Side-chain swaps in a minibinder for a Vairimorpha RING-type domain-containing protein

Our target is a RING-type domain-containing protein from Vairimorpha, possibly just one domain of it: MNEEELLQSLIFCYLCYYPENKTASTSLLISYCMHVICNNCIKETDYCVICNTKTTFVPLNKSISSKLKRNPTELFSRPVDISMFQITSSINLIEYLKEQIKVYKKLLKLARIEIEKLKSKNEQRNIKRSINKKESINNDKIKRVCDIIKTTKRKSDKSTSVLDFSNSSYTAGRLTIPKDFNPYKKFYRK

Our starting binder has 63 residues: MPSFPELARQMRRLFRAAARTEDLDRLLAEFQAVAAGFEEYVRRDPRAARRLERSVGRLLGFS

Modelled complex:
């Protein structure tokens, strides 16, 4: 992710982190105190719950959006307002991403636990089938079948689960977050 | 306290660094330090505070 991609990501609701979206049905409002809240989260357009002050909210139109996204190198003689907005939004975004990383790590741990439960149930079922096959099979044959099934499952699980998930999460090489990461997408329909 | 040009240079360095670092705790601390610098700059200079108010008004479309 380069500077321009970061600047494009700085406009979002400070309460639900709904991003600026060119085609979204949800619109963003910006206050005189330079805080951004979406129309779903806002209760009063003359009060900012983030700083607890009386203020005015106006629609965050394309003109305001483009000014807020100006590259810092272009701000050499520009007003402090855009600089403070970009810093404030960057702080809020980093804090949100840190929390999302914690949530994803917890979900991955729960998924690994569930996978192990399912593997254990399959192993028990396969052992039970080997026993029911039967009395004509001696203990060595039953043991070999169970060992073969366990070995085959481990190879299949290893190649499937490791490559698909680990690479997509960590190959971006930036802030540990994929380029197309949208914090609000997790709140949309699956 | 840093001047506005110093704060702006710090901002530019941080935005470039944010594209390449995985240390979010360090980035957060550095952004917070720059934020504190801008807040102090505005607080100490009433002319800067007035310029900020006028600039926000122009930005948001107030006359």

The site is largely helical, and the binder meets it with three helices of its own. The first lies against the target's Glu3, Leu6, Leu7 and Pro72. The second follows a target helix from Ser83 to Lys98, along the nonpolar Ile87, Ile91 and Ile94. The third reaches the target's Ile30, Tyr32, Met34 and Asp81.

Every structure and outcome here is a model's prediction, not a laboratory measurement. In each trial, a script swaps one or more binder residues in the running best, and we compare the variant with that design.

Trial 1. We begin with Q32R, in the second helix. The predicted grip on the target tightens. Gln32 rests against the target's Ile91; arginine keeps that contact and adds a salt bridge to Glu95. Its long stem and charged tip seem to suit a spot where a nonpolar residue neighbors an acidic one. This becomes the running best.

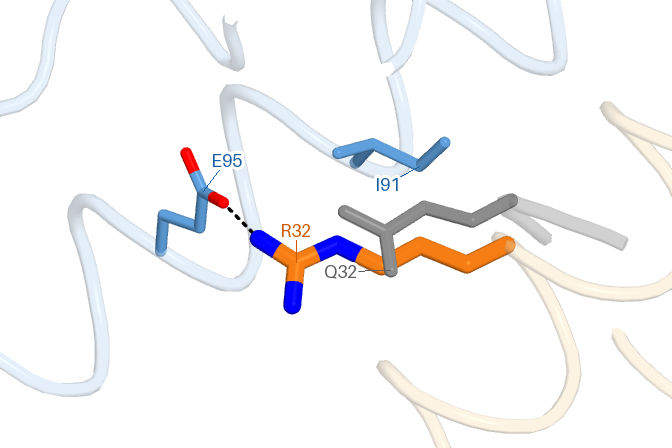
Q32R beside the target's Ile91 and Glu95, with the old side chain gray, the new one orange and target residues blue. These views use one predicted model apiece and draw its polar contacts as dashes; only those that persist from model to model count as bonds in the text.

Trial 2. Next come F38K in the second helix, with E53K and L59A in the third. The model reports severely impaired binding and cannot place the binder reliably. Beforehand, Phe38 covers the target's Ser83, Met84 and Ile87, Leu59 meets Met34 and Lys67, and Glu53 has no consistent partner. Losing two nonpolar side chains is a plausible cause, but we cannot separate the swaps. We discard all three.

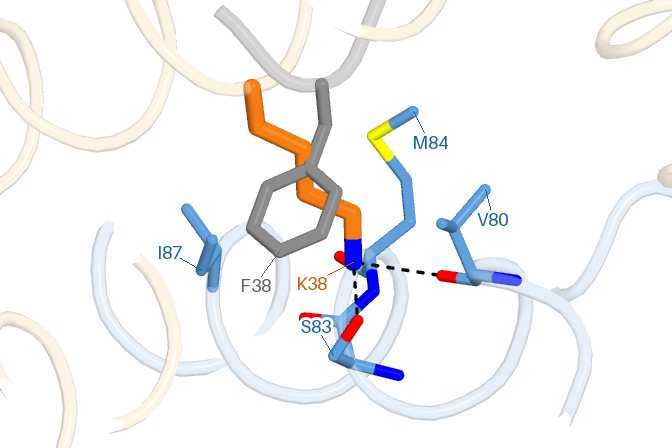
F38K with the target's Val80, Ser83, Met84 and Ile87.

Trial 3. We return to the second helix with R32H. Predicted binding deteriorates. Histidine still touches the target's Ile91, but the bridge to Glu95 is gone. Shorter and mostly uncharged, it resembles glutamine in this respect, which suggests that the charge pair matters. Arg32 stays.

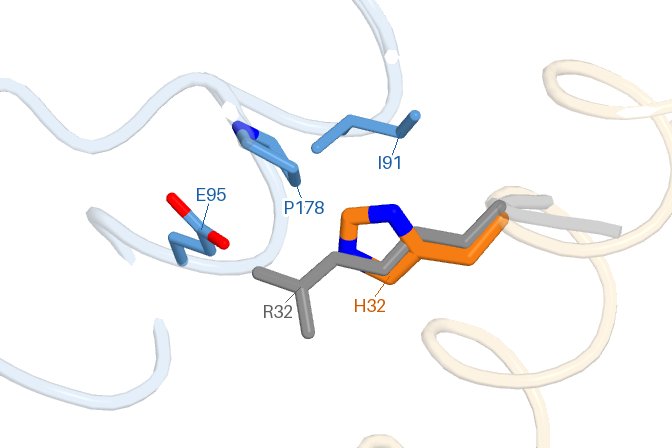
R32H with the target's Ile91 and Glu95.

Trial 4. Now take L59Y, in the third helix. The modelled grip loosens drastically. Leucine sits against the target's Met34 and Lys67, whereas tyrosine yields no dependable complex to inspect. Perhaps the space cannot accept a rigid ring with a polar tip. Leu59 stays.

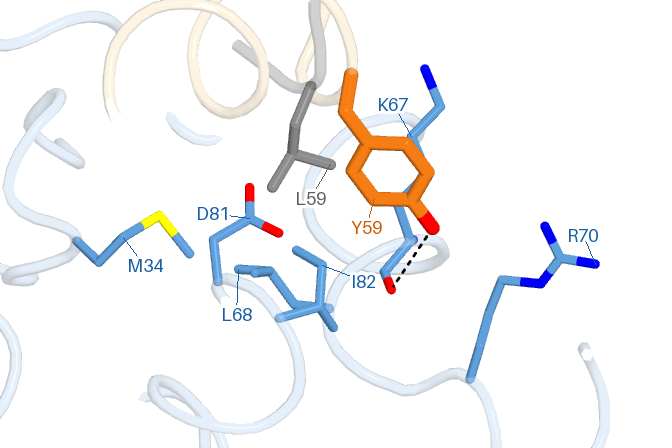
L59Y near the target's Met34, Lys67, Leu68 and Ile82.

Trial 5. We move to the first helix for A8M. The model indicates improved binding. Alanine makes no lasting contact, while methionine brushes the target's Pro72, Leu75 and Ser83. The binder's Ser55 also settles against Asp81. The new contacts are light, but a longer, flexible side chain may fill spare room. Met8 joins the running best.

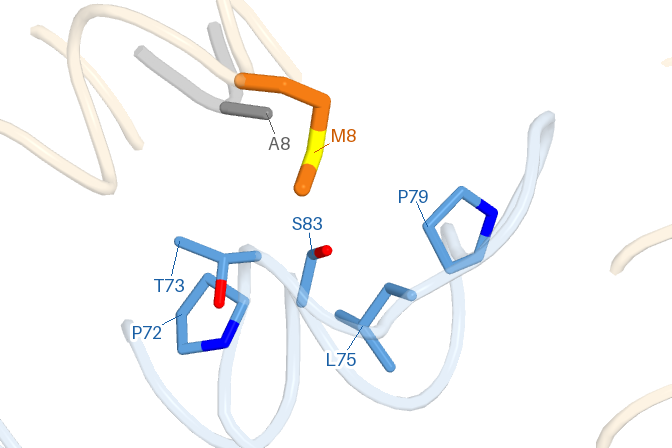
A8M with the target's Pro72, Leu75 and Ser83.

Trial 6. The swap is F62L, in the binder's tail. Predicted binding remains comparable. Either side chain leans on the target's Tyr32, so the aromatic ring appears dispensable. The running best keeps Phe62.

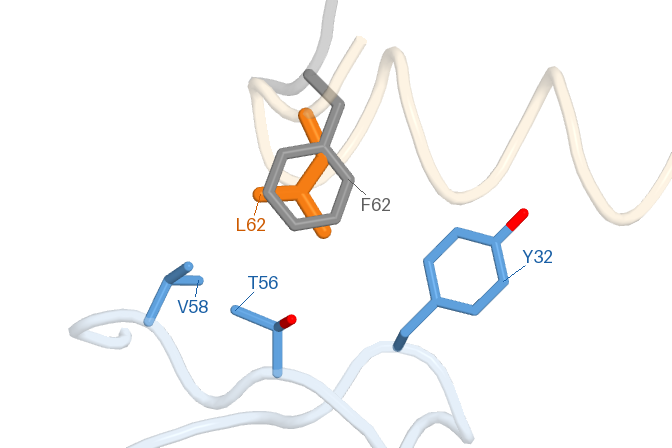
F62L with the target's Tyr32, Thr56 and Val58.

Trial 7. Back in the first helix, we try M11H. The computed grip tightens. Histidine retains methionine's contacts with the target's Pro72, Ser83, Gln86 and Ile87, and adds a hydrogen bond to Ser83. The binder's Arg12 also bonds to the backbone of the target's Leu75. A ring that can both fill space and hydrogen-bond seems well matched to this partly polar patch. We carry His11 forward.

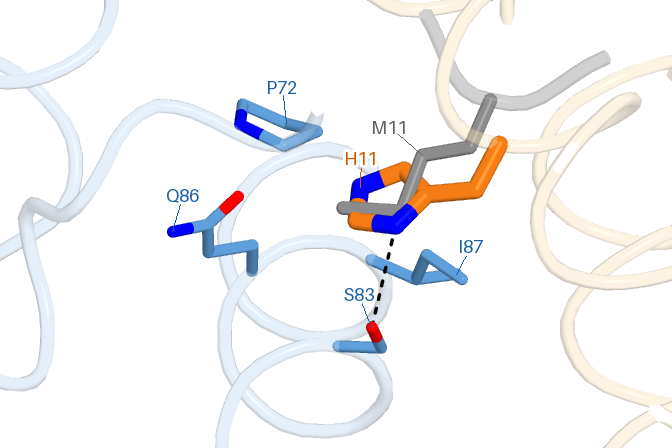
M11H among the target's Pro72, Ser83, Gln86 and Ile87.

Trial 8. Here E39D, in the second helix, accompanies V56E and L60F in the third. The prediction is impaired binding. Position 39 grazes the target's Met84 either way. Val56 sits against the target's Tyr32 and Met34, but glutamate only skims them, along with Arg78 and Asp81. At 60, phenylalanine keeps the target's Ile30 and Ile64 while trading Tyr32 and Val58 for Met34 and Leu68. An acid near nonpolar residues and Asp81 may be costly, though no swap is isolated. None is kept.

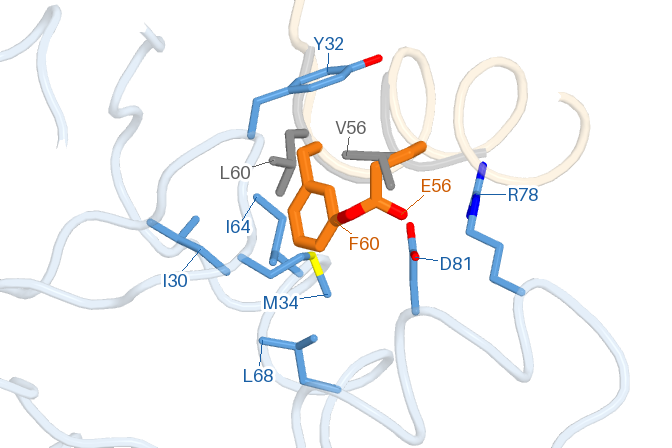
L60F and V56E with the target's Ile30, Tyr32, Met34, Ile64, Leu68 and Asp81.

Trial 9. We revisit the tail with F62R. Modelled binding is about the same. In the running best, Phe62 now has no persistent partner, and arginine merely brushes the target's Tyr32. This position seems to contribute little, and we leave it alone.

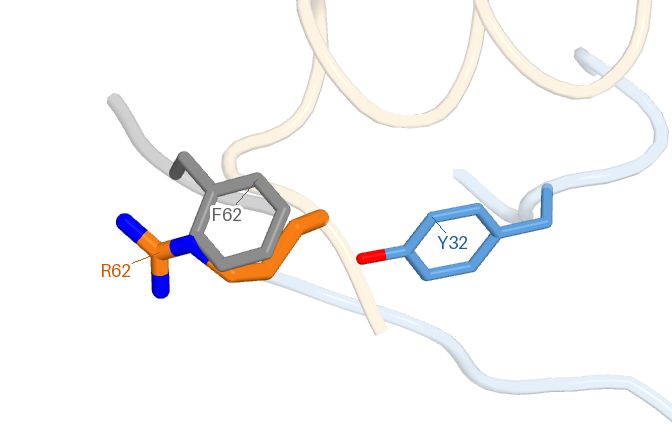
F62R near the target's Tyr32, with the old binder laid onto the new pose.

Trial 10. We combine F15M and A19V in the first helix with V56W in the third. The predicted grip tightens. Met15 keeps phenylalanine's contacts with the target's Leu6, Leu7 and Pro72 but leaves Glu3, while Val19 adds Asn2 to alanine's contact with Glu3. Trp56 extends beyond valine's partners, the target's Tyr32 and Met34, to Ile30, Leu68, Asp81 and Phe85, and hydrogen-bonds to the backbone of Ser31. Its broad ring and NH group offer an appealing explanation, but the gain belongs to the set. All three enter the running best.

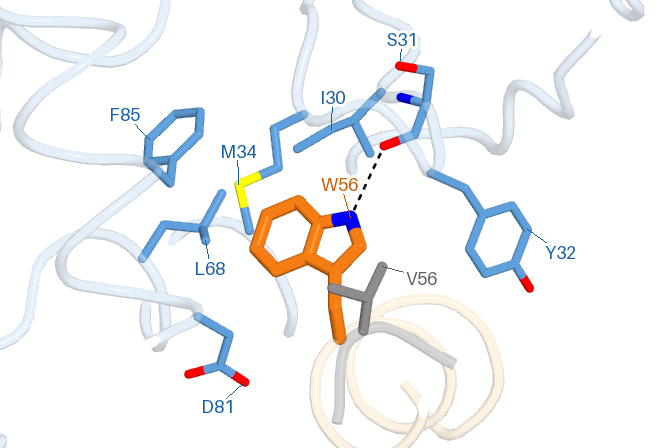
V56W with the target's Ile30, Ser31, Tyr32, Met34, Leu68, Asp81 and Phe85.

Trial 11. Consider V34P, within the second helix. The model reports greatly impaired binding. Valine rests on the target's Ile87, which proline hardly reaches. Proline also lacks the backbone NH that helical hydrogen bonding needs, so it may distort this helix. Val34 stays.

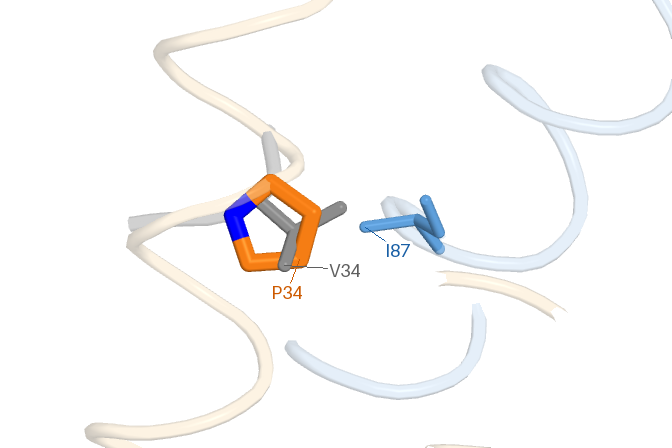
V34P beside the target's Ile87.

Trial 12. Now F4M, in the first helix, joins L24G and R32S in the second. Predicted binding deteriorates sharply. Position 4 still meets the target's Val80. Leu24 covers the target's Ile94, Leu97 and Lys98, whereas glycine only grazes Ile94 and Lys98. Ser32 loses the bridge to the target's Glu95 and scarcely touches Ile91. Stripping the second helix probably hurts, though we cannot apportion the loss. We drop the set.

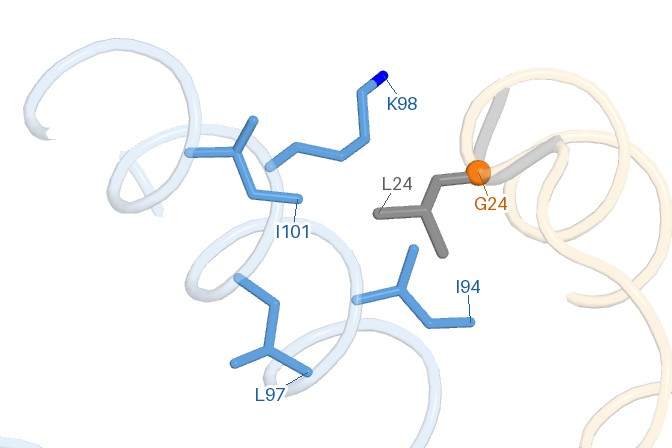
L24G with the target's Ile94, Leu97, Lys98 and Ile101.

Trial 13. We turn to the third helix with W56N. The computed grip loosens greatly. Of tryptophan's partners on the target, asparagine keeps only Met34, and the bond to Ser31 disappears. This single swap suggests that the pocket needs bulk that a small polar side chain cannot supply. Trp56 stays.

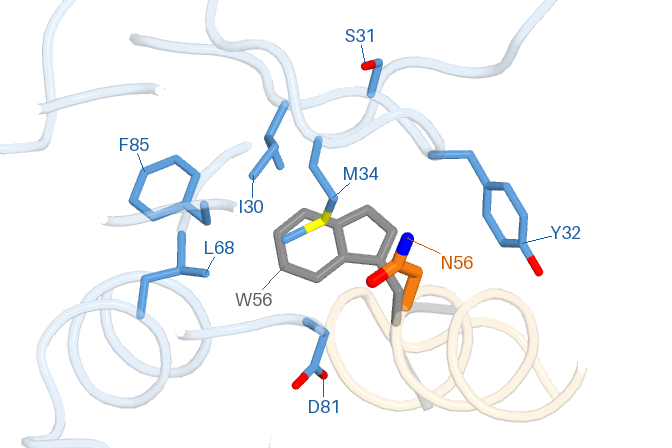
W56N with the target's Ile30, Ser31, Tyr32, Met34, Leu68, Asp81 and Phe85.

Trial 14. Next are M8A and V19A in the first helix, with W56I in the third. The model points to much weaker binding. Ala8 gives up the target's Leu75 and Ser83, and Ala19 loses Glu3. Ile56 reaches only the target's Tyr32 and Met34, much as valine does. Every swap shrinks a side chain, so the lost coverage could be a shared cause. None is kept.

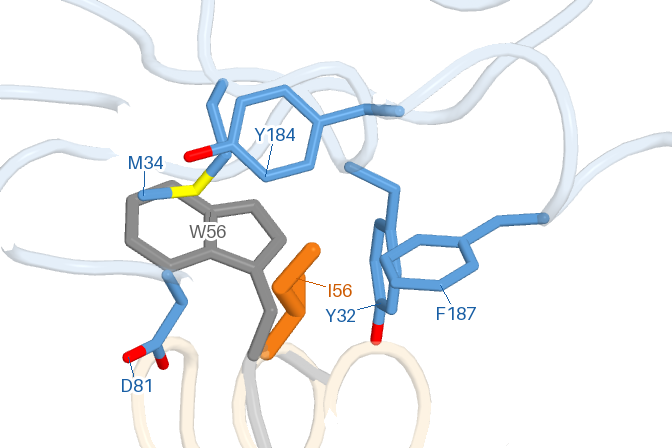
W56I near the target's Tyr32, Met34 and Asp81, with the old binder laid onto the new pose.

Trial 15. We try H11I in the first helix, F38W in the second and S63I in the tail. Modelled binding deteriorates steeply. In the running best, His11 hydrogen-bonds to the target's Ser83 and Gln86; isoleucine loses both, keeping Pro72 and Ile87. Trp38 has the same partners as phenylalanine, and position 63 stays clear of the target. The missing bonds may matter, though crowding by tryptophan is also possible. We discard these swaps.

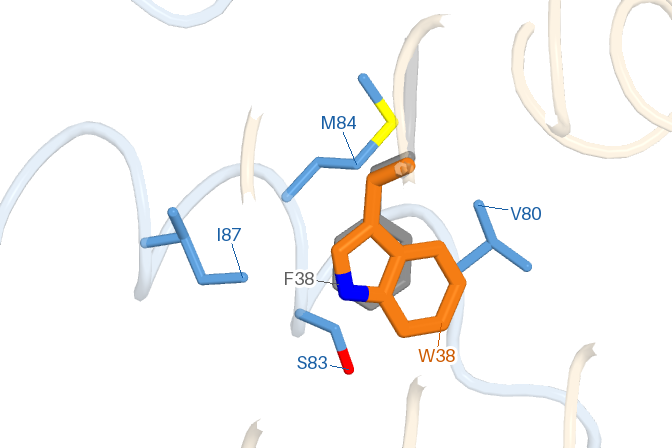
F38W with the target's Val80, Ser83, Met84 and Ile87.

Trial 16. Here is H11K, in the first helix. The predicted grip loosens. Lysine still hydrogen-bonds to the target's Gln86, but loses the bond to Ser83 and the contact with Pro72. The binder's Phe38 also slips off the target's Val80 and Ile87. Polarity alone seems insufficient, so His11 stays.

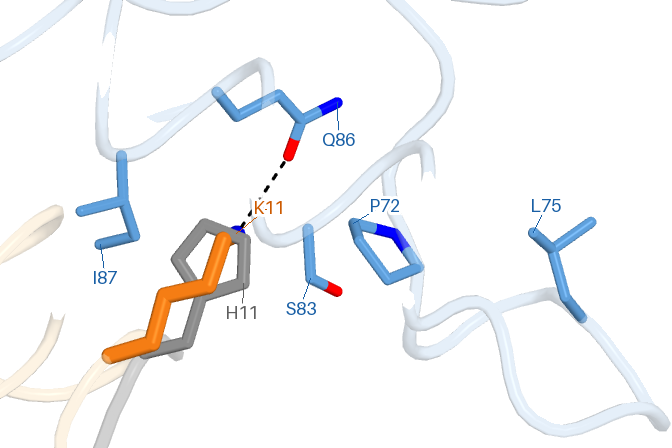
H11K with the target's Pro72, Ser83, Gln86 and Ile87.

Trial 17. We apply M8V and M15F in the first helix, with D25E in the second. The model indicates impaired binding. Val8 exchanges the target's Leu75 and Ser83 for Pro79. Phe15 keeps methionine's partners and adds the target's Glu3, while Glu25 preserves the salt bridge to Lys98. These contacts do not clearly explain the decline, and the set is dropped.

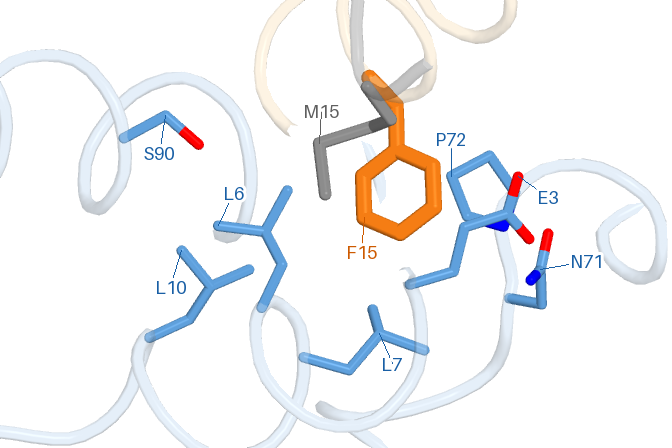
M15F with the target's Glu3, Leu6, Leu7 and Pro72.

The best design overall comes from trial 10 and carries A8M, M11H, F15M, A19V, Q32R and V56W. It has a confidently modelled interface and is predicted to bind far better than the start.

Its sequence is: MPSFPELMRQHRRLMRAAVRTEDLDRLLAEFRAVAAGFEEYVRRDPRAARRLERSWGRLLGFS

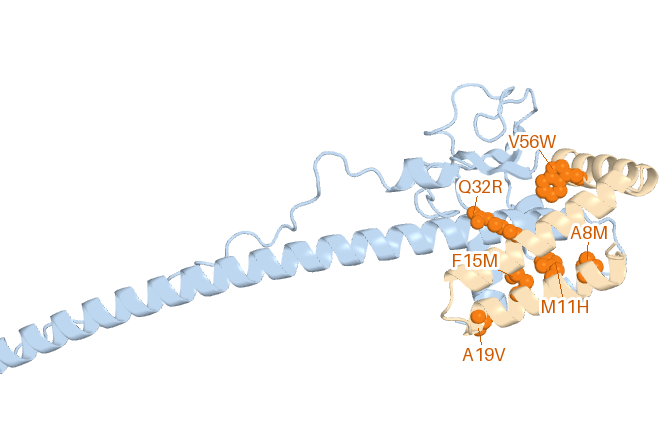
The final complex, with the target pale blue, the binder pale orange and side chains that differ from the start as orange spheres.

So what does this target want? The predictions favor an unbroken second helix laying nonpolar side chains, Leu24, Leu28, Phe31, Val34 and Phe38, along the target's stretch from Met84 to Lys98. Beside them, Arg32 pairs with the target's Glu95, and Asp25 with Lys98. In the first helix, they favor methionine's reach at 8 and histidine at 11, where it bonds to the target's Ser83 and Gln86; Met15 and Val19 are supported only as part of a set. In the third, they favor tryptophan at 56, filling the pocket by the target's Tyr32 and Met34, with leucine at 59. Binder position 62 appears tolerant. They argue against proline at 34, tyrosine at 59, lysine at 11, losing the positive charge at 32, and a small side chain at 56.